# Side-chain edits to a minibinder against a drug efflux ABC transporter

A surface built mostly from β-strands poses a double problem: its backbone needs hydrogen-bond partners at the right angles, while its nonpolar side chains need close cover from water. This site, on the drug efflux ABC transporter ATP-binding protein/permease from Lactobacillales, also has charged residues to accommodate.

Target sequence: MTNVQSTVDQSPYIFDTTVRNNITLFQNDNFDESILIDILKKVNLYDEFLSNGLLEYQCGDNGCNLSGGQKQKIALARALIRKYKIYLLDEISANLDHKNSQQLHNLLFNLNISFIEISHHFDMKDSRYTAVYRLNRTGNLEK

Starting minibinder, 64 residues: MSKIVRRIVELMLAGGPDPLTDEEIQEIADKVSEWIGRAAARGPIEVMFNPPEPSPELLEKANQ

Co-folded model of the target and the binder:
């Protein structure tokens, strides 16, 4: 079952290489450059890297040249170019401040993707979610 | 939990060019339920769903 679901974690691993390689996971022959540019625009990274080499921007060891928000957007782009049917988002804004978390969520809802998001923060007041459930320790979903 | 997750996963997978069998959908729903369950073992969570807007036909099927 290729490309059905993918998990995007709160602390994505970033290789000491280019943005291009981090998005494609070194599978550069599988993706046209136009697709990569489009994905950078979709995750709001295009303008941030445009004057610094764009796809060739060097991320550094574990993304030391990136903000936490940029790391998360690269991880999201990594999943998006593979066109999964379901995106599993595991506390993806937990390491982000409120402003960057809100920007990431605005981005997610504008991507028109199917996703399931989990969070240990109980501040999910966004009406754009189709449903929000609380899960107790017995494994039951409660509204 | 598994019934709610199964229905949501079924909605998310519906309407694609490569339809999945009931067994394949259930396998994916089981994986999603296990993922949610592992998160809940670390403490109480909220689970948020954003499936695509289903067609009226898919809504009728999901309510069965």
């Amino acid at each position: 079952m290729t490309n059905v679901q993918s998990t995007v974690d709160q602390s994505p691993y970033i290789f000491d290489t280019t943005v291009r390689n981090n998005i494609t996971l070194f599978q550069n022959d599988n993706f046209d450059e136009s697709i990569l540019i489009d994905i950078l625009k979709k995750v709001n990274l295009y303008d941030e890297f445009l004057s610094n080499g764009l796809l060739e921007y060097q991320c550094g060891d574990n993304g030391c040249n990136l903000s936490g928000g940029q790391k998360q957007k690269i991880a999201l782009a990594r999943a998006l170019i593979r066109k999964y049917k379901i995106y599993l988002l595991d506390e993806i804004s937990a390491n982000l401040d409120h402003k960057n978390s809100q920007q990431l969520h605005n981005l997610l809802f504008n991507l028109n993707i199917s996703f399931i998001e989990i969070s240990h923060h109980f501040d999910m007041k966004d009406s754009r979610y189709t449903a929000v459930y609380r899960l107790n320790r017995t494994g039951n979903l409660e509204k | 939990m598994s019934k709610i997750v199964r229905r949501i996963v079924e909605l998310m997978l519906a309407g694609g060019p490569d339809p999945l069998t009931d067994e394949e959908i259930q396998e994916i729903a089981d994986k999603v339920s296990e993922w949610i369950g592992r998160a809940a073992a670390r403490g109480p969570i909220e689970v948020m769903f954003n499936p695509p807007e289903p067609s009226p036909e898919l809504l009728e099927k999901a309510n069965q």

All structures are computed, and each edit's effect is inferred from the predicted interface rather than measured.

The binder's strand, residues 45–50, pairs with the target strands around F115–S119 and T130–L135, and its first two helices cover nearby side chains. Positions above 64 always belong to the target, and lower ones belong to the binder unless marked otherwise. Each trial is compared with the working design, the best variant so far, and an edit is carried forward only where stated.

## Trial 1: A39F

A39F, in helix 2, leaves predicted affinity about the same. The alanine's backbone hydrogen-bonds to target H120, whereas the phenylalanine lies against target D90 and I118 without that bond. The added surface may simply offset what is lost.

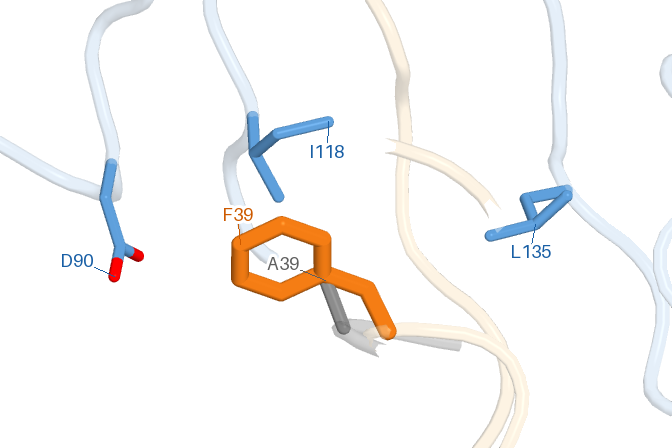
A39F beside target D90, I118 and L135, with the old side chain gray, the new one orange and target residues blue. Throughout, dashed lines are the polar contacts of just the one model drawn; the text follows the consensus of the predictions, so the two can differ.

## Trial 2: D18E

In the loop after helix 1, D18E makes no appreciable difference to predicted affinity. The aspartate only grazes target K85, and the longer glutamate finds no lasting partner. The charge is conserved, and there seems to be little contact to lose.

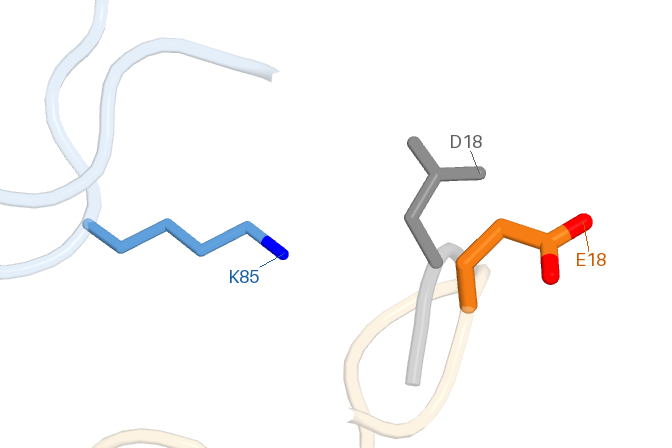
D18E shown with target K85.

## Trial 3: W35N

With W35N in helix 2, predicted affinity decreases. The tryptophan spreads across target L88, L89, D90, I116 and I118, while asparagine reaches only L88. A small polar amide is probably a poor substitute for a broad ring over this mostly nonpolar patch.

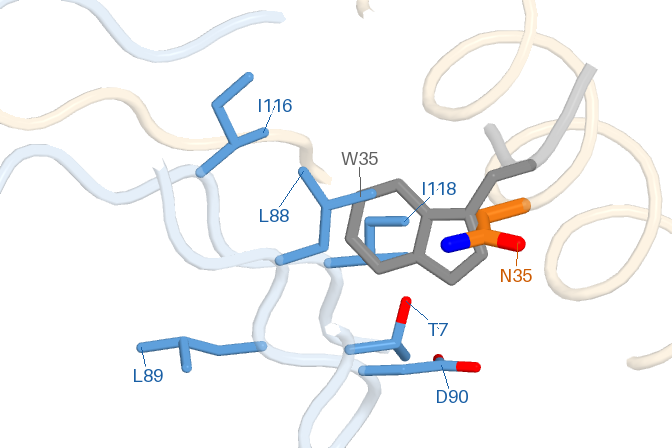
W35N among target L88, L89, D90, I116 and I118.

## Trial 4: P44G

P44G, in the loop leading into the strand, brings a predicted gain. The proline rests against target F122, whereas glycine only brushes S119 and H120. Elsewhere, binder V9, I36 and A40 pick up target I86, L135 and R137 respectively, though some other contacts lapse. Removing proline's backbone constraint may let the rest of the binder settle better. G44 enters the working design.

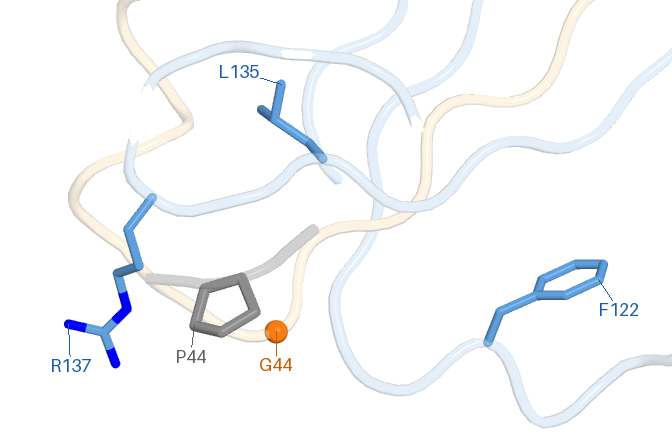
P44G with target F122, L135 and R137.

## Trial 5: V5M

The helix 1 edit V5M gives a predicted loss. Valine lightly touches target L141, and methionine makes similarly faint contact with I116, while neighbouring binder I4 loses L141. The longer chain may disturb the seating of the helix, but such slight contacts explain little.

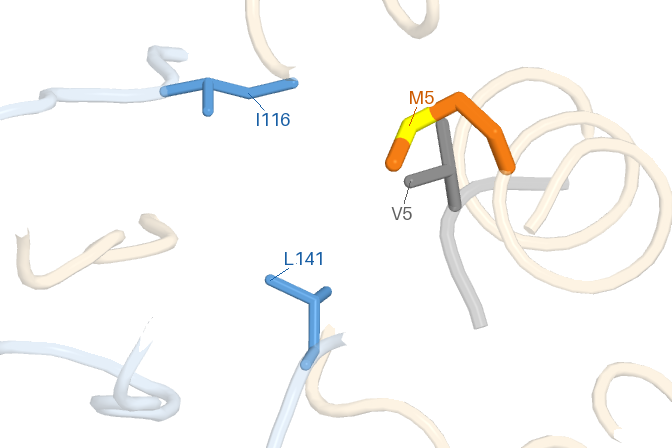
V5M near target I116 and L141.

## Trial 6: F49L

Predicted affinity decreases sharply with F49L in the strand. Leucine keeps the backbone bonds to target T130 and A131 and still meets I116, A131 and Y133, but it no longer reaches L141. Binder V9, I36 and A40 also lose contacts. The flat aromatic ring appears to fill this hydrophobic space in a way that leucine cannot.

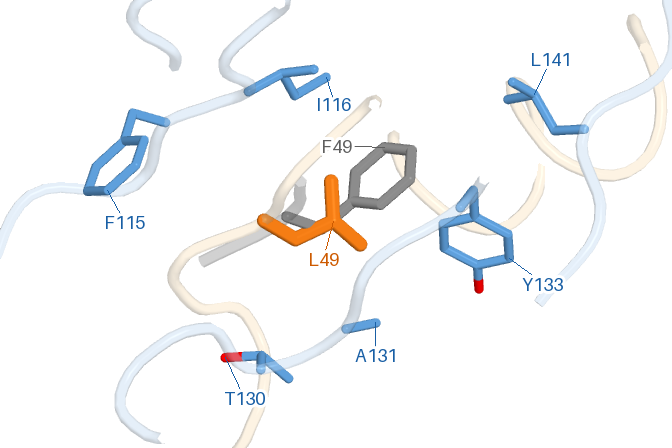
F49L surrounded by target I116, T130, A131, Y133 and L141.

## Trial 7: I28D

After I28D in helix 2, predicted affinity is essentially unchanged. Both residues contact target V4, and the aspartate variant adds a backbone hydrogen bond with target Q5, while binder V32 loses target L88. The position may be exposed enough to tolerate a charge.

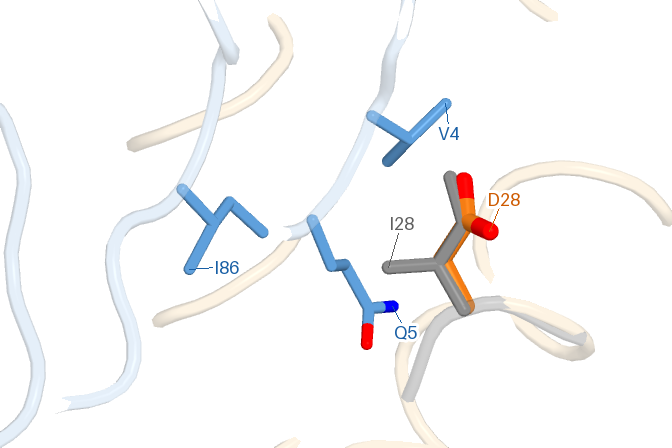
I28D alongside target V4, Q5 and I86.

## Trial 8: V47I

V47I, in the middle of the strand, produces a large predicted loss. Valine sits against target I118 and L141. Isoleucine retains L141 and the backbone pairing with Y133, yet loses I118 despite being bigger. This suggests a space so closely fitted that an extra carbon shifts the packing around it.

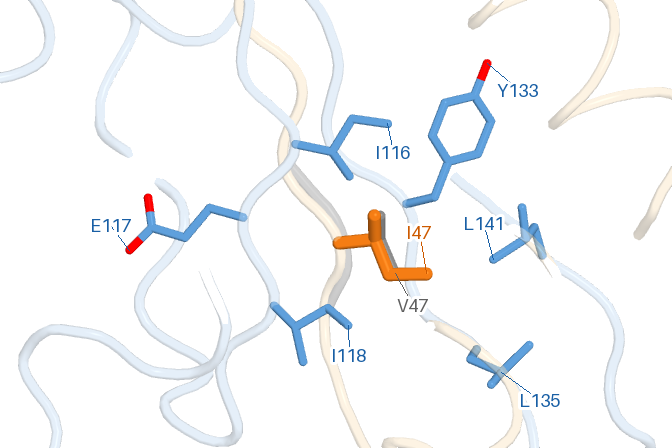
V47I amid target I116, I118, Y133, L135 and L141.

## Trial 9: G43Y

G43Y, in the loop after helix 2, greatly decreases predicted affinity. The backbone bond to target H120 survives, and the tyrosine meets target R137 as binder A40 loses it. That exchange hardly accounts for so large an effect. The turn may need a backbone shape that glycine adopts more easily than other residues.

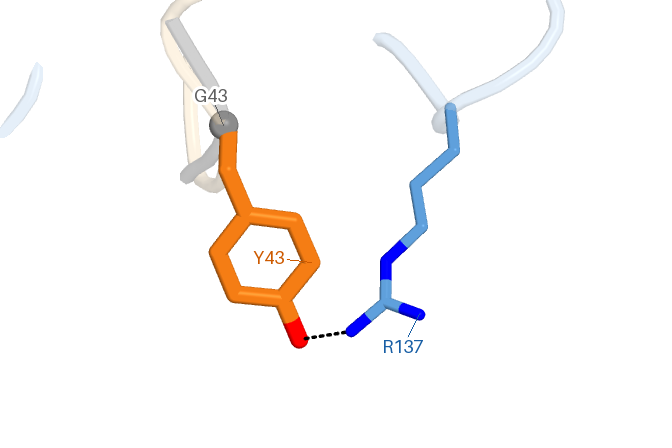
G43Y next to target R137.

## Trial 10: I36L

A predicted loss follows I36L in helix 2. Both isomers contact target L135, while binder M1 moves from target L141 to G139 and N140. The contacts offer no clear cause, although moving the side chain's branch point could alter how the helix sits.

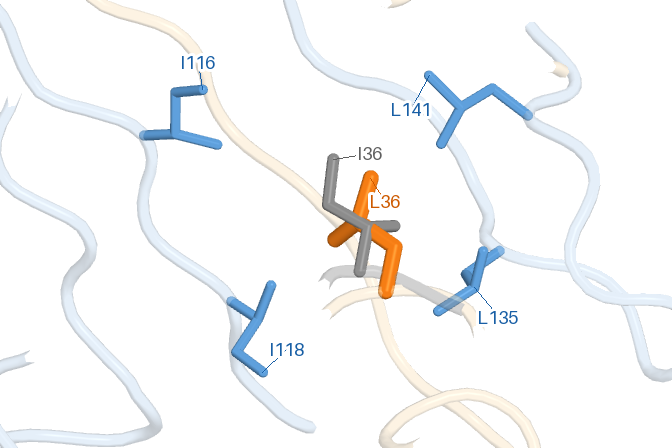
I36L with target I116, I118, L135 and L141.

## Trial 11: M12G

For M12G in helix 1, the predicted loss is large. Methionine lies across target I86, S114, F115 and I116, whereas glycine barely skims K85, I86 and S114. Binder F49 also loses its packing against A131 and Y133. Removing the side chain probably leaves a cavity, and glycine may weaken the helix too.

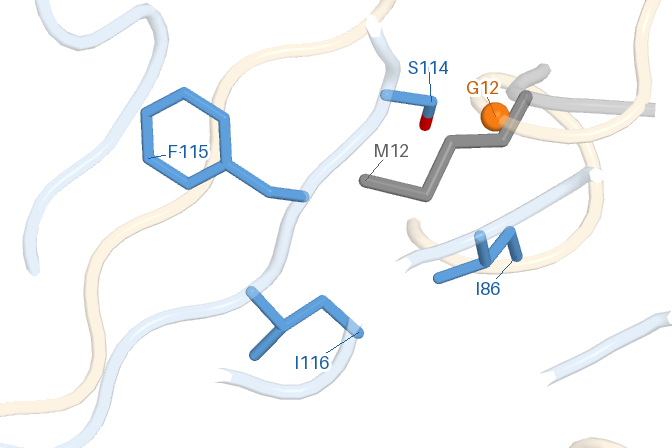
M12G beside target I86, S114, F115 and I116.

## Trial 12: G43Q

Back in the loop after helix 2, G43Q decreases predicted affinity. Glutamine preserves the backbone bond to target H120 and adds no contact. Since both glutamine and tyrosine fall behind with that bond intact, a conformational preference for glycine is plausible, with the bulkier ring costing more.

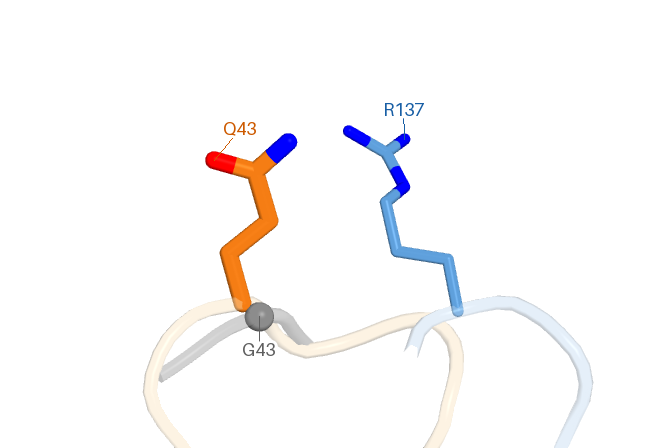
G43Q shown with target R137.

## Trial 13: R42Y

R42Y, at the end of helix 2, results in a predicted loss. Arginine forms salt bridges with target D90 and E91 and leans on H120. Tyrosine keeps only the H120 contact, so the likely cost is leaving the acidic pair without a positive partner.

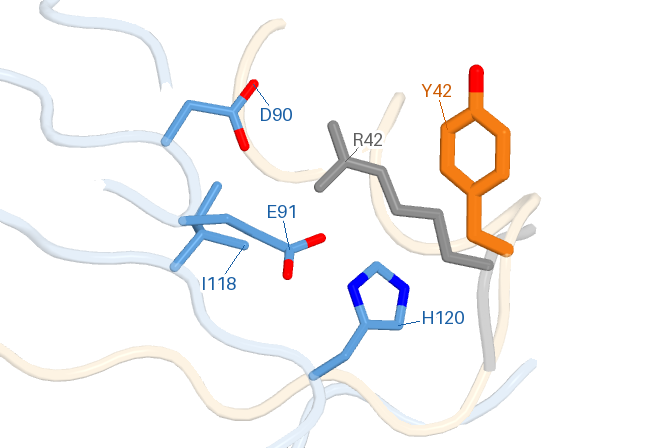
R42Y near target D90, E91, I118 and H120.

## Trial 14: I45F

Predicted affinity decreases when I45F is made at the start of the strand. Isoleucine contacts target H120 and L135 and pairs with the backbone of L135. Phenylalanine touches I118 and L135 but gives up both H120 and the backbone bond. Accommodating the ring may pull this end of the strand out of line.

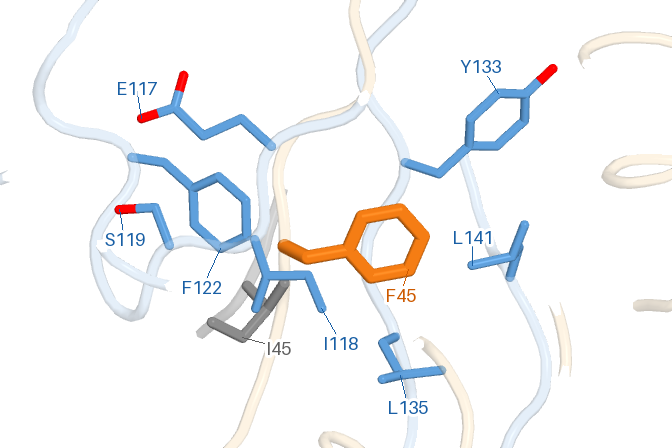
I45F, with the old binder laid onto the new pose, among target I118, S119, F122 and L135.

## Trial 15: P52A

With P52A, in the loop after the strand, predicted affinity increases. Proline contacts only target S114. Alanine lies against N112, I113 and S114 and makes a backbone hydrogen bond with S114, while binder E53 gains one with N112. Unlike proline, alanine has a backbone NH and no ring restraint, which probably helps the loop follow the target. The working design now carries G44 and A52.

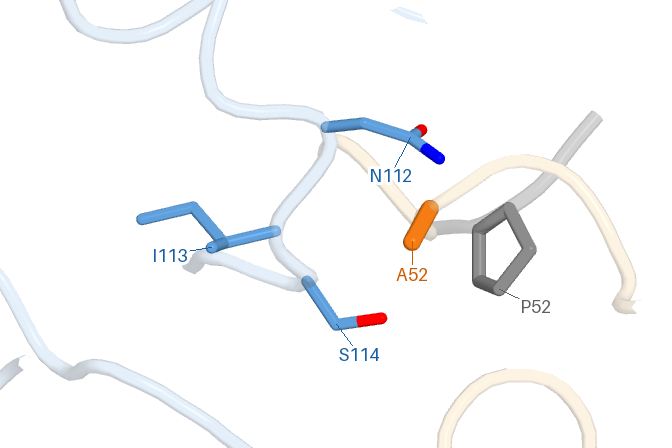
P52A alongside target N112, I113 and S114.

## Trial 16: K61V

The helix 3 edit K61V yields a predicted gain. Lysine has no persistent target contact, and valine only just reaches Y133. Elsewhere, binder V5 gains target L141, I8 gains Y133 and P17 makes a backbone bond with K85, while V9 and M12 lose I86. The benefit may come indirectly from how the helices settle, since the valine's own contact does not explain it. V61 joins the working design.

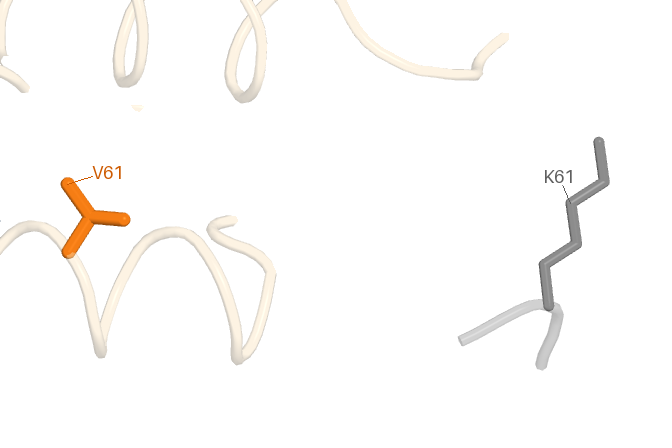
K61V, with the old binder laid onto the new pose and no target residue close enough to draw.

## Trial 17: V32I

Predicted affinity holds roughly steady with V32I in helix 2. Either side chain rests on target L88, and binder M12 regains I86 as A62 loses T130. There appears to be room here for the extra carbon that is so costly at position 47.

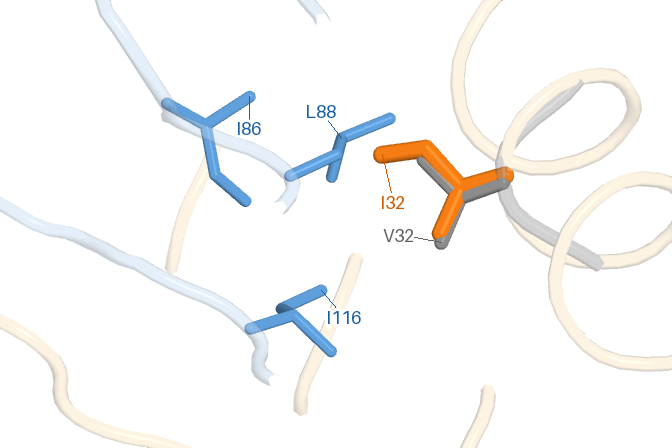
V32I with target I86, L88 and I116.

## Trial 18: P51N

P51N, just past the strand, leads to a predicted loss. Proline's packing against target T130 gives way to a backbone hydrogen bond with the same residue. Binder W35 loses its bond to target D90 and V47 loses I118, although M12 and A39 add contacts. Proline's rigidity may help hold the strand's exit in place.

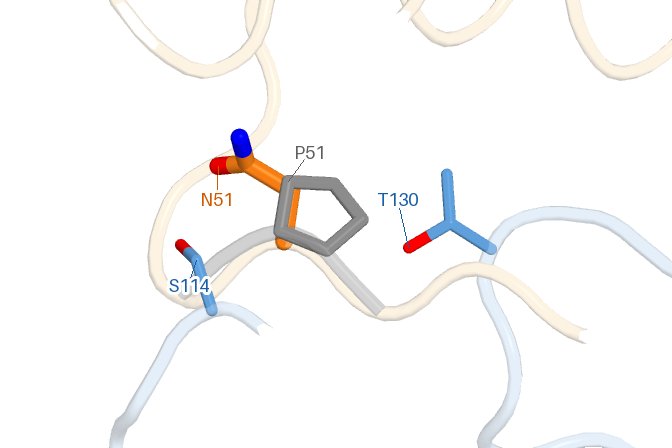
P51N beside target S114 and T130.

## P44G, P52A and K61V together

The best design overall is the variant from trial 16, which combines P44G, P52A and K61V. Its predicted affinity is far above that of the start, and its interface is modelled with confidence.

Final sequence: MSKIVRRIVELMLAGGPDPLTDEEIQEIADKVSEWIGRAAARGGIEVMFNPAEPSPELLEVANQ

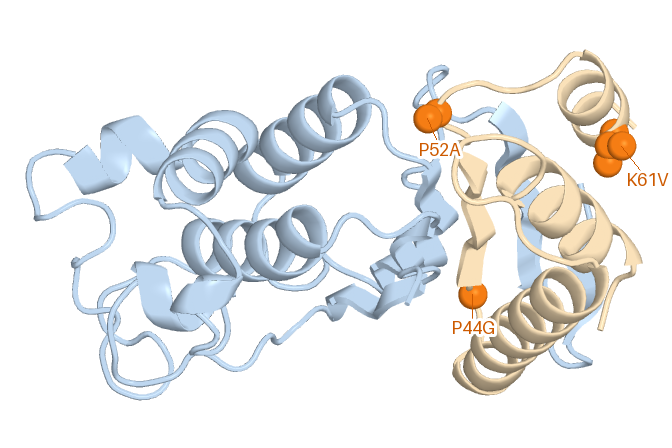
The whole final complex, with the target pale blue, the binder pale orange and side chains that differ from the start as orange spheres.

## What this target wants from a binder

The predictions favor a strand at binder positions 45–50 that pairs with target backbone on both sides and carries closely fitted nonpolar side chains. These are isoleucine at 45 against target L135, valine at 47 against I118 and L141, and an aromatic ring at 49 among I116, Y133 and L141.

From the helices, they favor a long nonpolar M12 near target I116, a broad W35 over L88 and I118, β-branched V5 and I36, and a positive R42 facing D90 and E91. The loops do best with glycine at 43 and 44, proline at 51 and alanine at 52. Valine is preferred to lysine at 61, perhaps indirectly, while positions 18, 28, 32 and 39 tolerate the substitutions tried.

The changes most worth avoiding, judging by the predicted losses, are adding bulk at 43 or 47, removing the ring at 49 and stripping the side chain from 12. Along the strand, even a conservative hydrophobic swap can carry a large predicted cost.